Substitutions in a minibinder against a STAS domain-containing protein

The target was a STAS domain-containing protein from a Calditrichota bacterium.

Target sequence, possibly a single domain: MFRIEEDARGKMASLKLSGIMIDTDAMALNDRVRQLIGQGKKQIVFDLSEVRLMNSCFGLGILMACWSCLNRAGGELKLASPSAKVLHLLEITKLDQIFDIFDTVTEAKSSFGEELPV

Starting binder sequence: MSKKRWAEFIKRQLQGAMDIVEYLEENGEFGPEVYEMILDFLEELLEEARREDLDEELIEAIESFIKKLKRKLRRANQ

Modelled complex:
């Protein structure tokens, strides 16, 4: 079962993802990103720490769709805390050259060089 | 899932793949492995669009991009 937990502040939102990104249920992620963009949230972090499994068809496809809509809106997508399996998938597909990947959510948020949440 | 919702899903994924290829080409970081991964992804996307009997315009757009990438991959290997 795939789940999304949101924490949105200012121009930034972090989405904590959990479960398995291998079927069409993950489309809800792209829907949420589009909604966040409409709310002026264009600095988005995906926390991948609880994503167990991702495949090239729907998992990577949804990540590419999210990257695309943020890129078109002038925003940025950053990935944090991928498992070894997810990171390996990104590396062998060379999508690690597209996505900014960080060890922690805190590092990803700080990389925007923006106001802290105070 | 409705045909309209499936078509929207497929269009978003196709656009994502197209934008990533454009980004890679503009930034000069592009190996044959990325072309091959995106081709594999697009072939699965095409199969899904055909299985769901989506409109011909969308199917042709996917097919056209697949052909374009196959030509690019062949030239990069020469």
């Amino acid at each position: 079962m795939f789940r999304i937990e949101e924490d949105a502040r200012g121009k930034m939102a972090s989405l904590k993802l959990s479960g398995i990104m291998i079927d069409t249920d993950a489309m809800a992620l792209n829907d949420r990103v589009r909604q966040l963009i409409g709310q002026g949230k264009k600095q988005i972090v995906f926390d991948l720490s609880e994503v167990r499994l991702m495949n090239s068809c729907f998992g990577l496809g949804i990540l590419m769709a999210c990257w695309s809509c943020l890129n078109r809106a002038g925003g940025e997508l950053k990935l944090a805390s991928p498992s070894a399996k997810v990171l390996h998938l990104l590396e062998i597909t060379k999508l690690d050259q597209i996505f900014d990947i960080f060890d922690t959510v805190t590092e990803a948020k700080s990389s925007f060089g923006e106001e802290l949440p105070v | 899932m409705s045909k309209k919702r499936w078509a929207e899903f497929i269009k978003r994924q196709l656009q994502g793949a197209m934008d990533i290829v454009e980004y890679l080409e503009e930034n000069g970081e592009f190996g044959p492995e990325v072309y091959e991964m995106i081709l594999d992804f697009l072939e699965e996307l095409l199969e899904e669009a055909r299985r769901e009997d989506l409109d011909e315009e969308l199917i042709e757009a996917i097919e056209s991009f697949i052909k374009k990438l196959k030509r690019k991959l062949r030239r990069a290997n020469q």

All structures and binding outcomes below were computational predictions, and none was measured experimentally.

1. The first variant made the substitution R12→K in helix 1 of the starting binder, the initial parent. R12 hydrogen-bonded to target N30, formed a salt bridge with D31 and lay against R34 despite their like charges. The variant underperformed in silico and was dropped. Its binding mode was uncertain, but lysine keeps the positive charge, so the loss suggested that arginine's reach and branched hydrogen-bonding group mattered.

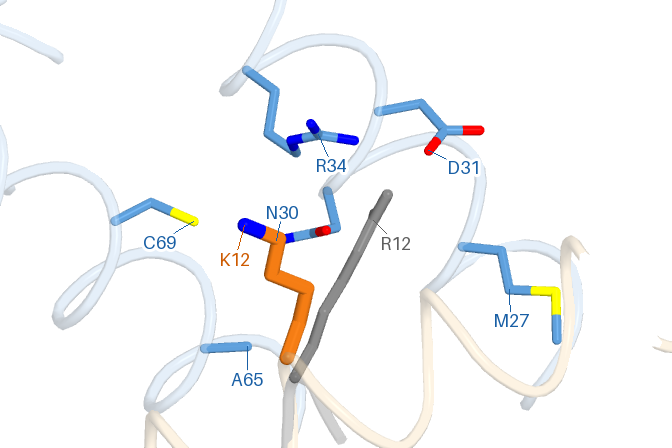
Binder R12→K, with the old side chain in gray, the new one in orange and target residues including N30, D31 and R34 in blue. In every panel, a dashed line is a polar contact in that particular model; a bond that most other predictions lack is treated as absent in the text.

2. R5→E in helix 1 was paired with F41→L in helix 2. R5 touched target M27 and formed a salt bridge with D31, while F41 covered target C57, G61 and M64. Predicted binding was much weaker, and the parent stayed. No reliable complex emerged. Glutamate near target D31 could have turned attraction into repulsion, though the two substitutions were not separated.

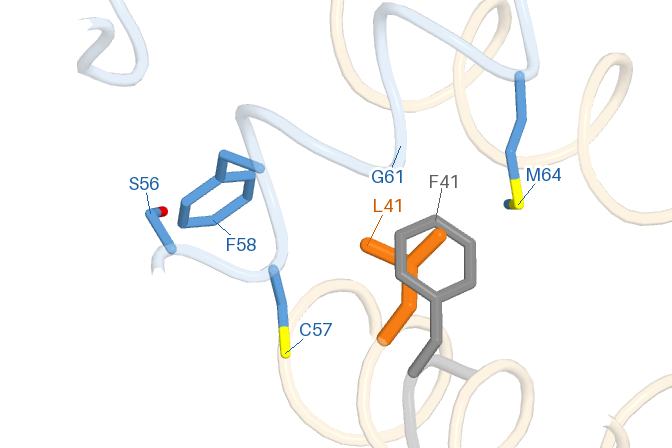
Binder F41→L beside target C57, G61 and M64.

3. F9→Y added a hydroxyl to a helix 1 ring that rested against target M27 and F58. Predicted affinity was essentially unchanged, and F9 was retained. Y9 hydrogen-bonded to target D23 and contacted A26 and M27, but no longer F58. The new polar contact may have offset the lost aromatic one.

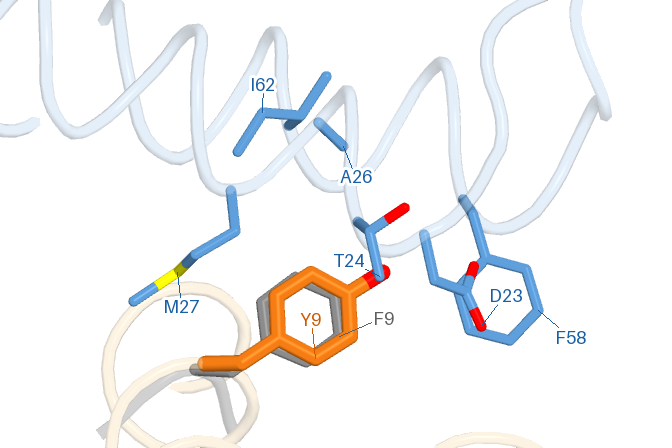
Binder F9→Y among target D23, A26, M27 and F58.

4. This variant combined R5→V with M37→D and E44→W in helix 2. R5 engaged target M27 and D31, M37 lay on target T93 and L95, and E44 touched target C57. A large predicted loss ruled it out. The new side chains could not be placed with confidence. Removing a salt bridge and bringing a carboxylate up to the nonpolar target L95 were both plausible costs.

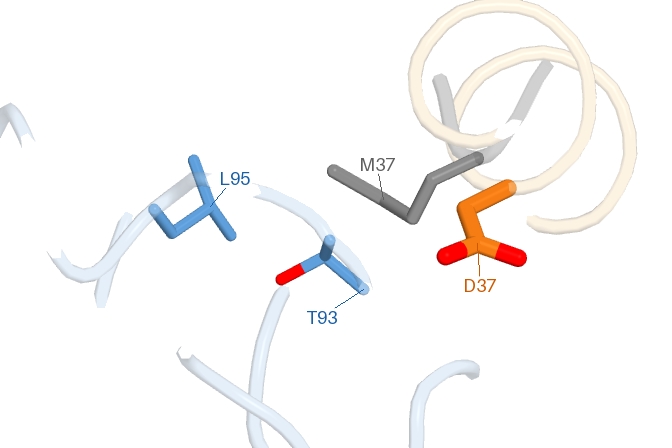
Binder M37→D next to target T93 and L95.

5. R12→H, I20→L and M37→Y were made together. R12 reached target N30, D31 and R34; I20, in helix 1, sat against target M64, W67 and L95; and M37 met target T93 and L95. The variant was predicted to bind worse and was discarded. Its geometry was unresolved. Histidine, shorter and mostly neutral, probably could not reproduce arginine's contacts, but any of the three might have contributed.

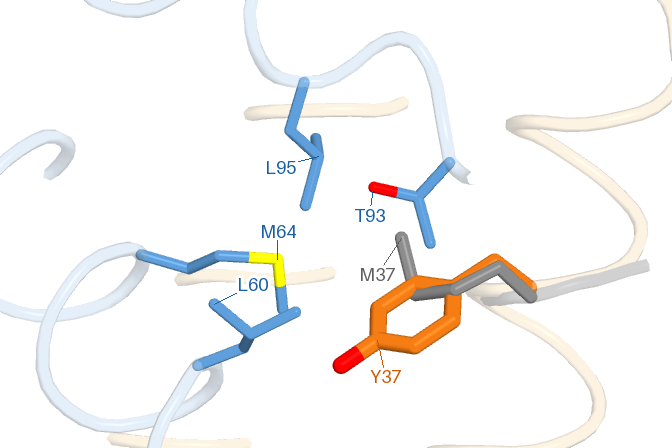
Binder M37→Y with target L60, M64, T93 and L95.

6. E29→Y changed a binder loop residue that only grazed target Q97. The variant performed on a par with the parent in silico and was not adopted. Y29 was just as marginal a contact, suggesting that this position contributed little. Elsewhere, binder M1 picked up target M27 and binder I38 picked up target M64, without evident benefit.

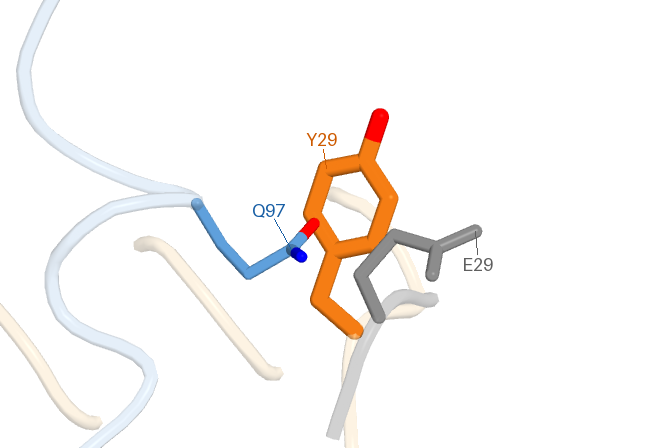
Binder E29→Y near target Q97.

7. I38→L altered a helix 2 residue that had no consistent contact with the target. Predicted affinity increased, and the variant became the parent. L38 only brushed target M64, while binder E33 gained a contact with target K94. These small changes did not clearly explain the gain. Leucine favors helices more than β-branched isoleucine does, so it may have helped helix 2 settle.

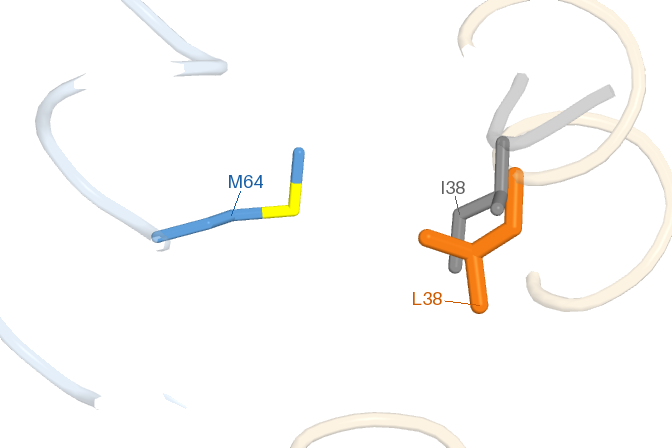
Binder I38→L beside target M64.

8. Q13→M in helix 1 accompanied M37→F. Q13 touched target G61, and M37 contacted target T93 and L95. The pair outperformed the parent in silico, and both were carried forward with L38. Each kept its earlier partners, with M13 adding target F58 and F37 adding target L60 and M64. Fuller coverage of this hydrophobic surface was the likely reason, although neither substitution could be credited alone.

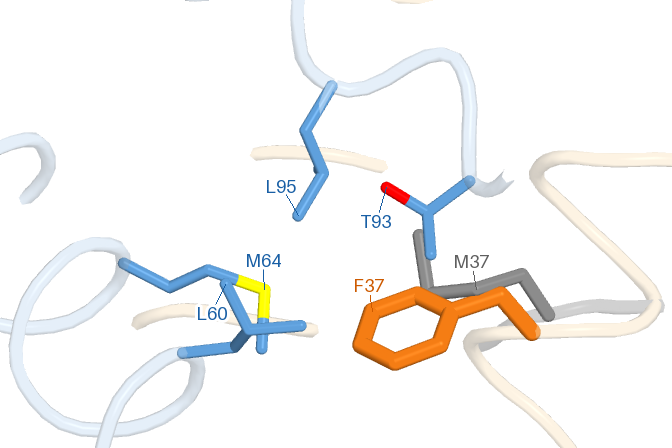
Binder M37→F among target L60, M64, T93 and L95.

9. R5→I, R12→L and D19→T replaced three charged residues along helix 1. Both arginines formed salt bridges with target D31, R12 also hydrogen-bonded to target N30, and D19 hydrogen-bonded to target S68 and paired with R72. Predicted affinity decreased sharply, so the parent stood. I5 hardly reached target M27, L12 lay on target N30 and A65, and T19 hydrogen-bonded to target S68 and R72. Binder Q15, I20 and L38 lost their contacts with target R72, I98 and M64, respectively. The neutral replacements apparently could not make up for the missing salt bridges.

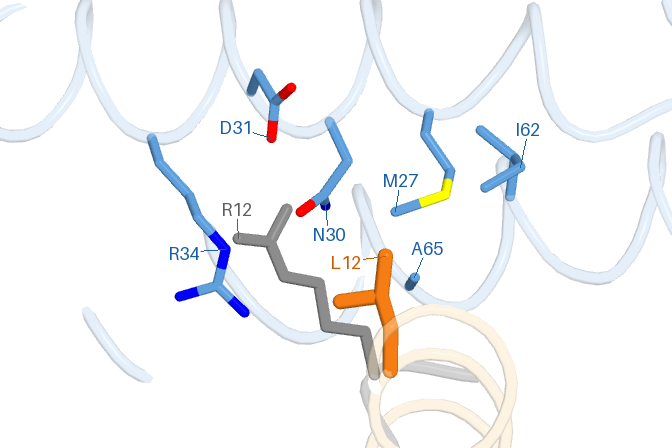
Binder R12→L with target N30, D31, R34 and A65.

10. G16→M in helix 1 was combined with E33→H and F37→H in helix 2. G16 skimmed target M64, A65 and S68, E33 touched target K94, and F37 covered target L60, M64, T93 and L95. The variant was predicted to bind far worse and was rejected. With no dependable model of the complex, crowding at binder position 16 and a polar ring on a largely hydrophobic patch remained possible explanations.

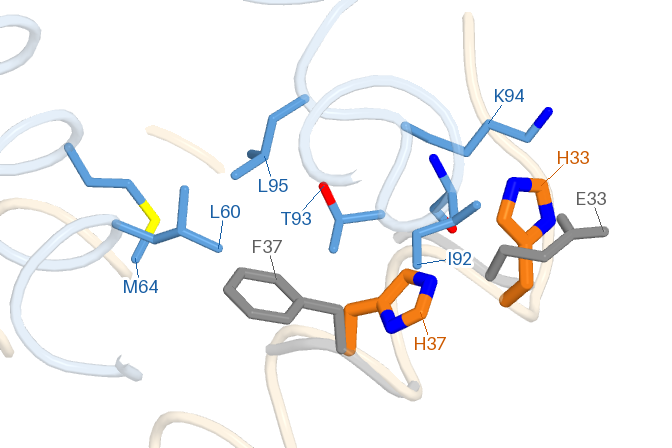
Binder F37→H and E33→H, overlaid on the parent's pose, near target L60, M64, T93, K94 and L95.

11. E8→N and Y23→I both fell in helix 1. E8 made a glancing contact with target M27, whereas Y23 leaned on target W67 and I98. The result was a large predicted loss, and neither was kept. The bound arrangement was uncertain. Isoleucine may have been too short to replace a ring against target W67, and asparagine may have weakened the helix.

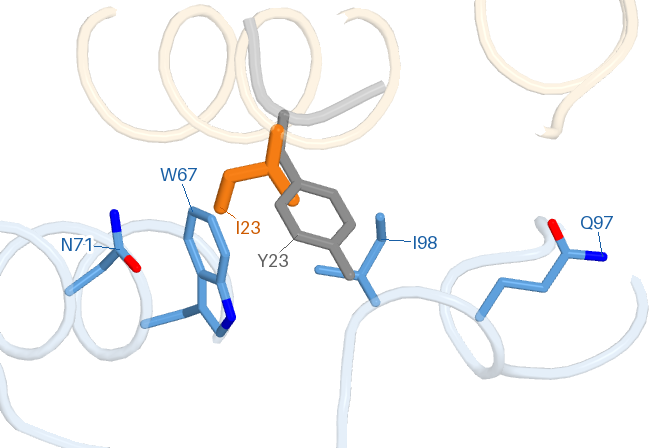
Binder Y23→I, superimposed on the parent's pose, beside target W67 and I98.

12. Next came D19→K, L24→F and F41→S. D19 engaged target S68 and R72, L24 in helix 1 touched target I98, and F41 lay across target C57, G61 and M64. This variant underperformed heavily in silico and was set aside. It could not be positioned reliably. Lysine would be expected to repel target R72, while extra bulk at binder position 24 or a small polar residue at 41 could have added to the cost.

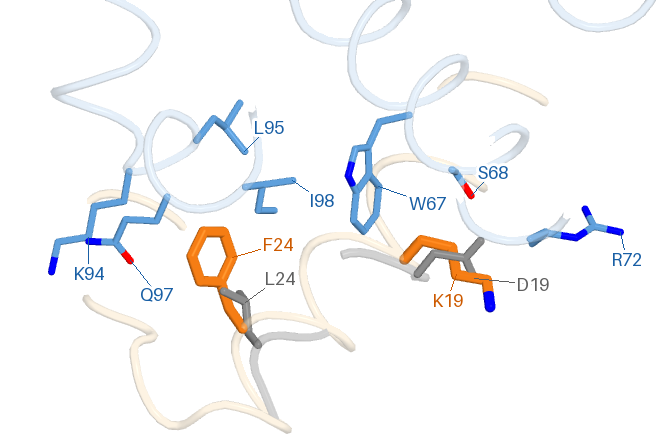
Binder D19→K and L24→F with target S68, R72 and I98.

13. R12→A was tested with G16→M. R12 contacted target M27, N30, D31 and R34, and G16 sat lightly over target M64, A65 and S68. Predicted binding was far weaker, leaving the parent in place. The new contacts could not be established. Alanine could supply none of arginine's side-chain bonds, and methionine may have wedged the facing helices apart.

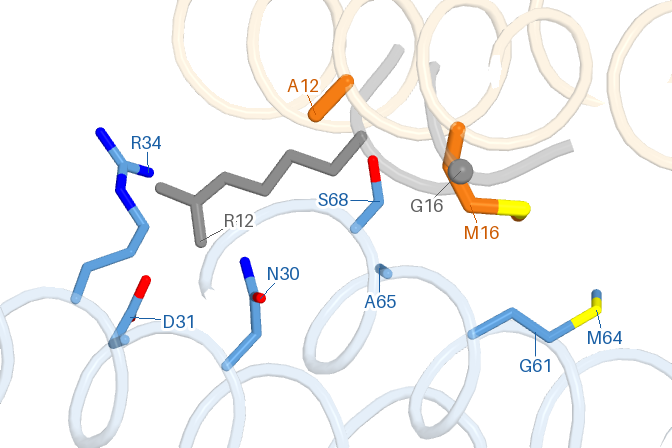
Binder R12→A and G16→M facing target N30, D31, R34, M64, A65 and S68.

14. This variant carried D19→W, E33→Q and E44→Y. D19 bonded with target S68 and R72, E33 met target K94, and E44 met target C57. Predicted affinity decreased greatly, and all three were dropped. No well-defined complex was obtained. Loss of the salt bridge to target R72 was one likely cause, and the two bulky rings may also have fitted poorly.

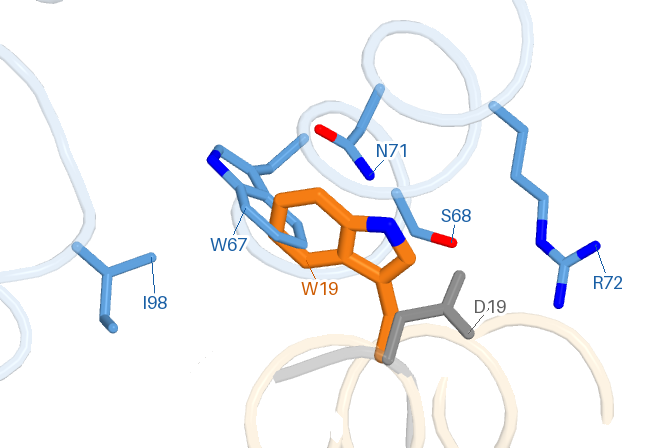
Binder D19→W, laid onto the parent's pose, near target W67, S68 and R72.

15. M13→P, F30→I and F37→L were introduced together. M13 lay on target F58 and G61, the binder loop residue F30 on target Q97, and F37 on target L60, M64, T93 and L95. The variant was predicted to bind much worse and was not kept. P13 retained only target G61, L37 retained only target T93, and I30 made no lasting contact. Binder I10 gained target F58, but binder R12 and Q15 no longer packed against target R34 and R72, respectively. Thinner hydrophobic packing and a proline within helix 1 probably both hurt.

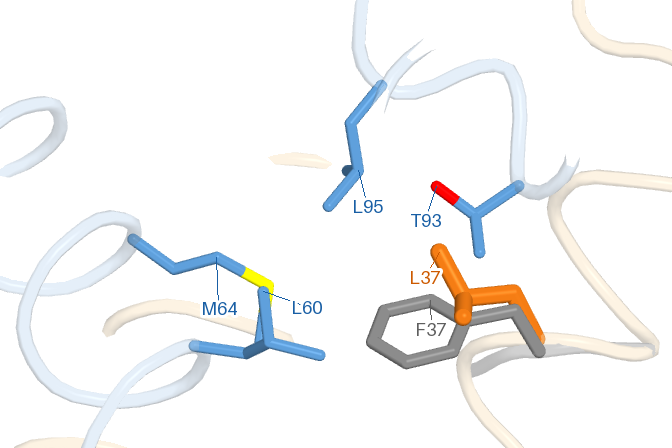
Binder F37→L with target L60, M64, T93 and L95.

16. G16→Y was made alone, at the glycine that lightly touched target M64, A65 and S68. A large predicted loss followed, and glycine stayed. Although the variant's placement was unreliable, the result agreed with both variants containing G16→M. Helix 1 seemed to pass too close to the target here to admit a large side chain.

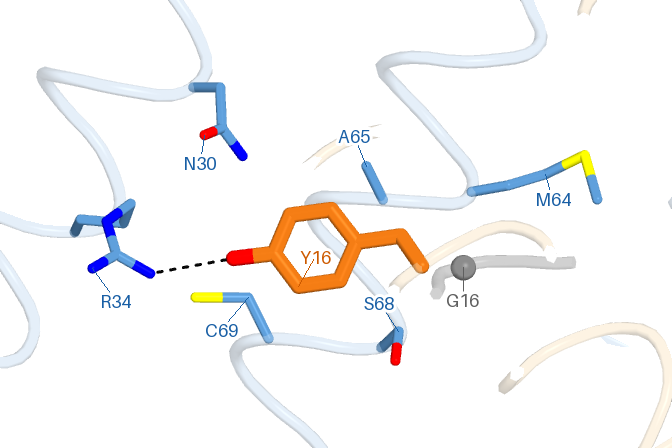
Binder G16→Y opposite target M64, A65 and S68.

17. F41→L was combined with S64→D and K68→H in binder helix 3. F41 contacted target C57, G61 and M64, while neither helix 3 residue consistently met the target. The variant outperformed the parent in silico and replaced it, carrying all three substitutions forward. L41 kept target C57 and M64 but lost G61, and binder D64 and H68 remained out of regular contact. The contacts did not explain the gain. Leucine was at least tolerated in this background, which pointed toward R5→E as the problem in variant 2.

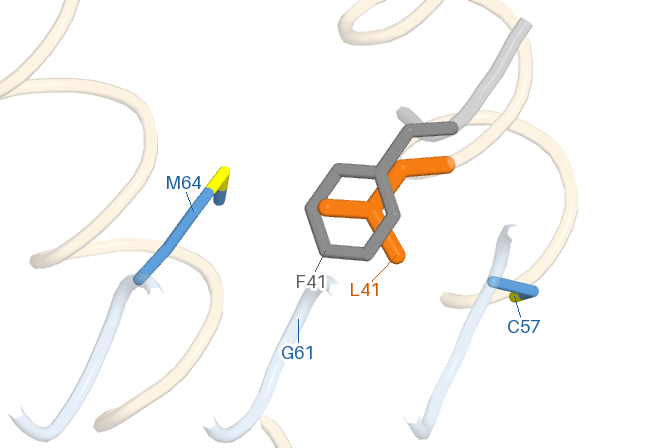
Binder F41→L next to target C57, G61 and M64.

18. R12→K was paired with Y23→F. R12 touched target M27 and R34 and bonded with N30 and D31, and Y23 rested on target W67 and I98. Predicted binding was much weaker, and the parent was retained. F23 kept the tyrosine's partners. K12 kept the salt bridge to target D31 and stayed near the positive R34, but lost the hydrogen bond and the packing. Binder W6 and F9 also lost target T24, and binder E8 lost target M27. Together with variant 1, this suggested that charge alone was insufficient at position 12, though a role for the Y23 hydroxyl was not excluded.

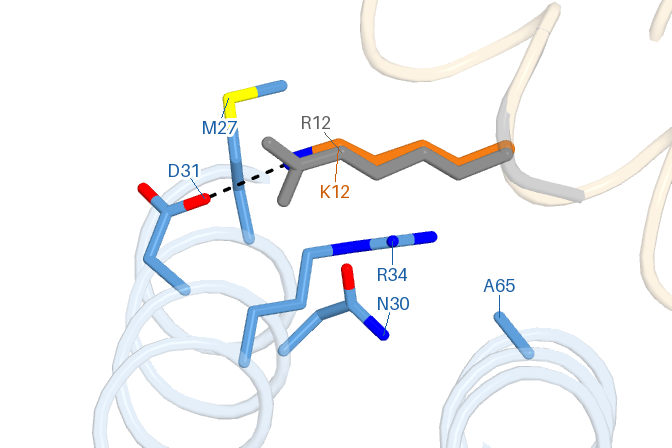
Binder R12→K among target M27, N30, D31 and R34.

19. D19→S and E29→D were combined with the reversion L38→I. D19 bonded with target S68 and R72, E29 had no persistent contact, and L38 grazed target M64. The variant underperformed by a wide margin in silico and was discarded. S19 still hydrogen-bonded to target S68 but could not form the salt bridge, while D29 and I38 behaved like their predecessors. Binder F9, F37 and L41 gained target D23, C57 and F58, respectively, and binder W6 and F9 lost target T24. The missing charge pair and the reversal of variant 7 probably shared responsibility.

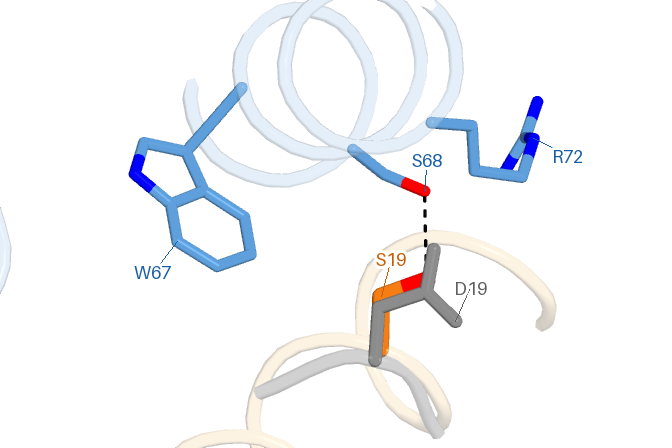
Binder D19→S beside target W67, S68 and R72.

The best design overall was variant 17, which carried Q13→M, M37→F, I38→L, F41→L, S64→D and K68→H. It was predicted to bind far better than the starting binder, and its interface was modelled with confidence.

Final binder sequence: MSKKRWAEFIKRMLQGAMDIVEYLEENGEFGPEVYEFLLDLLEELLEEARREDLDEELIEAIEDFIKHLKRKLRRANQ

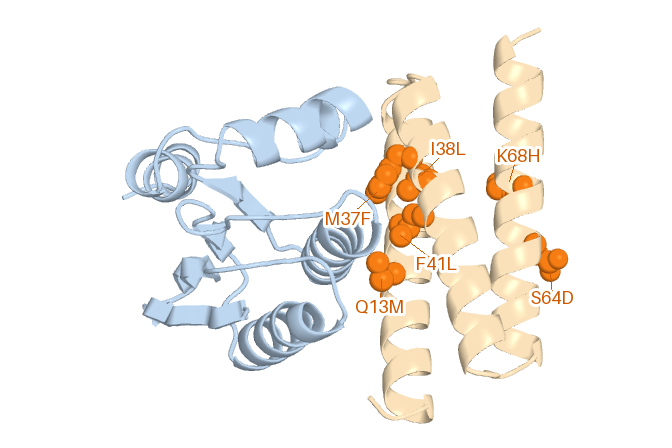
The final complex, with the target in pale blue, the binder in pale orange and side chains that differ from the start as orange spheres.

The predictions favored a hydrophobic face built from two binder helices. On helix 1, W6, F9 and M13 gathered around target F58, while I20, Y23 and L24 together covered target M64, W67 and I98. On helix 2, F37 met target L60, T93 and L95, and L41 met target C57 and M64. Methionine at binder position 13 and phenylalanine at 37 were favored as a pair, and position 9 accepted either phenylalanine or tyrosine. Leucine at 38 gave the only predicted gain traced to a single substitution, despite scarcely meeting the target.

The predictions also favored complementary charges along helix 1: binder R5 and R12 toward target D31, and binder D19 toward target R72, with a hydrogen bond to target S68. The clearest preferences, each tested alone, were for arginine over lysine at binder position 12 and for glycine over bulky tyrosine at 16, where the helices approached closely.

Other changes to avoid, inferred from combined substitutions and so less certain, were removing or reversing those charges, placing proline in helix 1, and giving up the aromatic ring at binder position 23 or the phenylalanine at 37.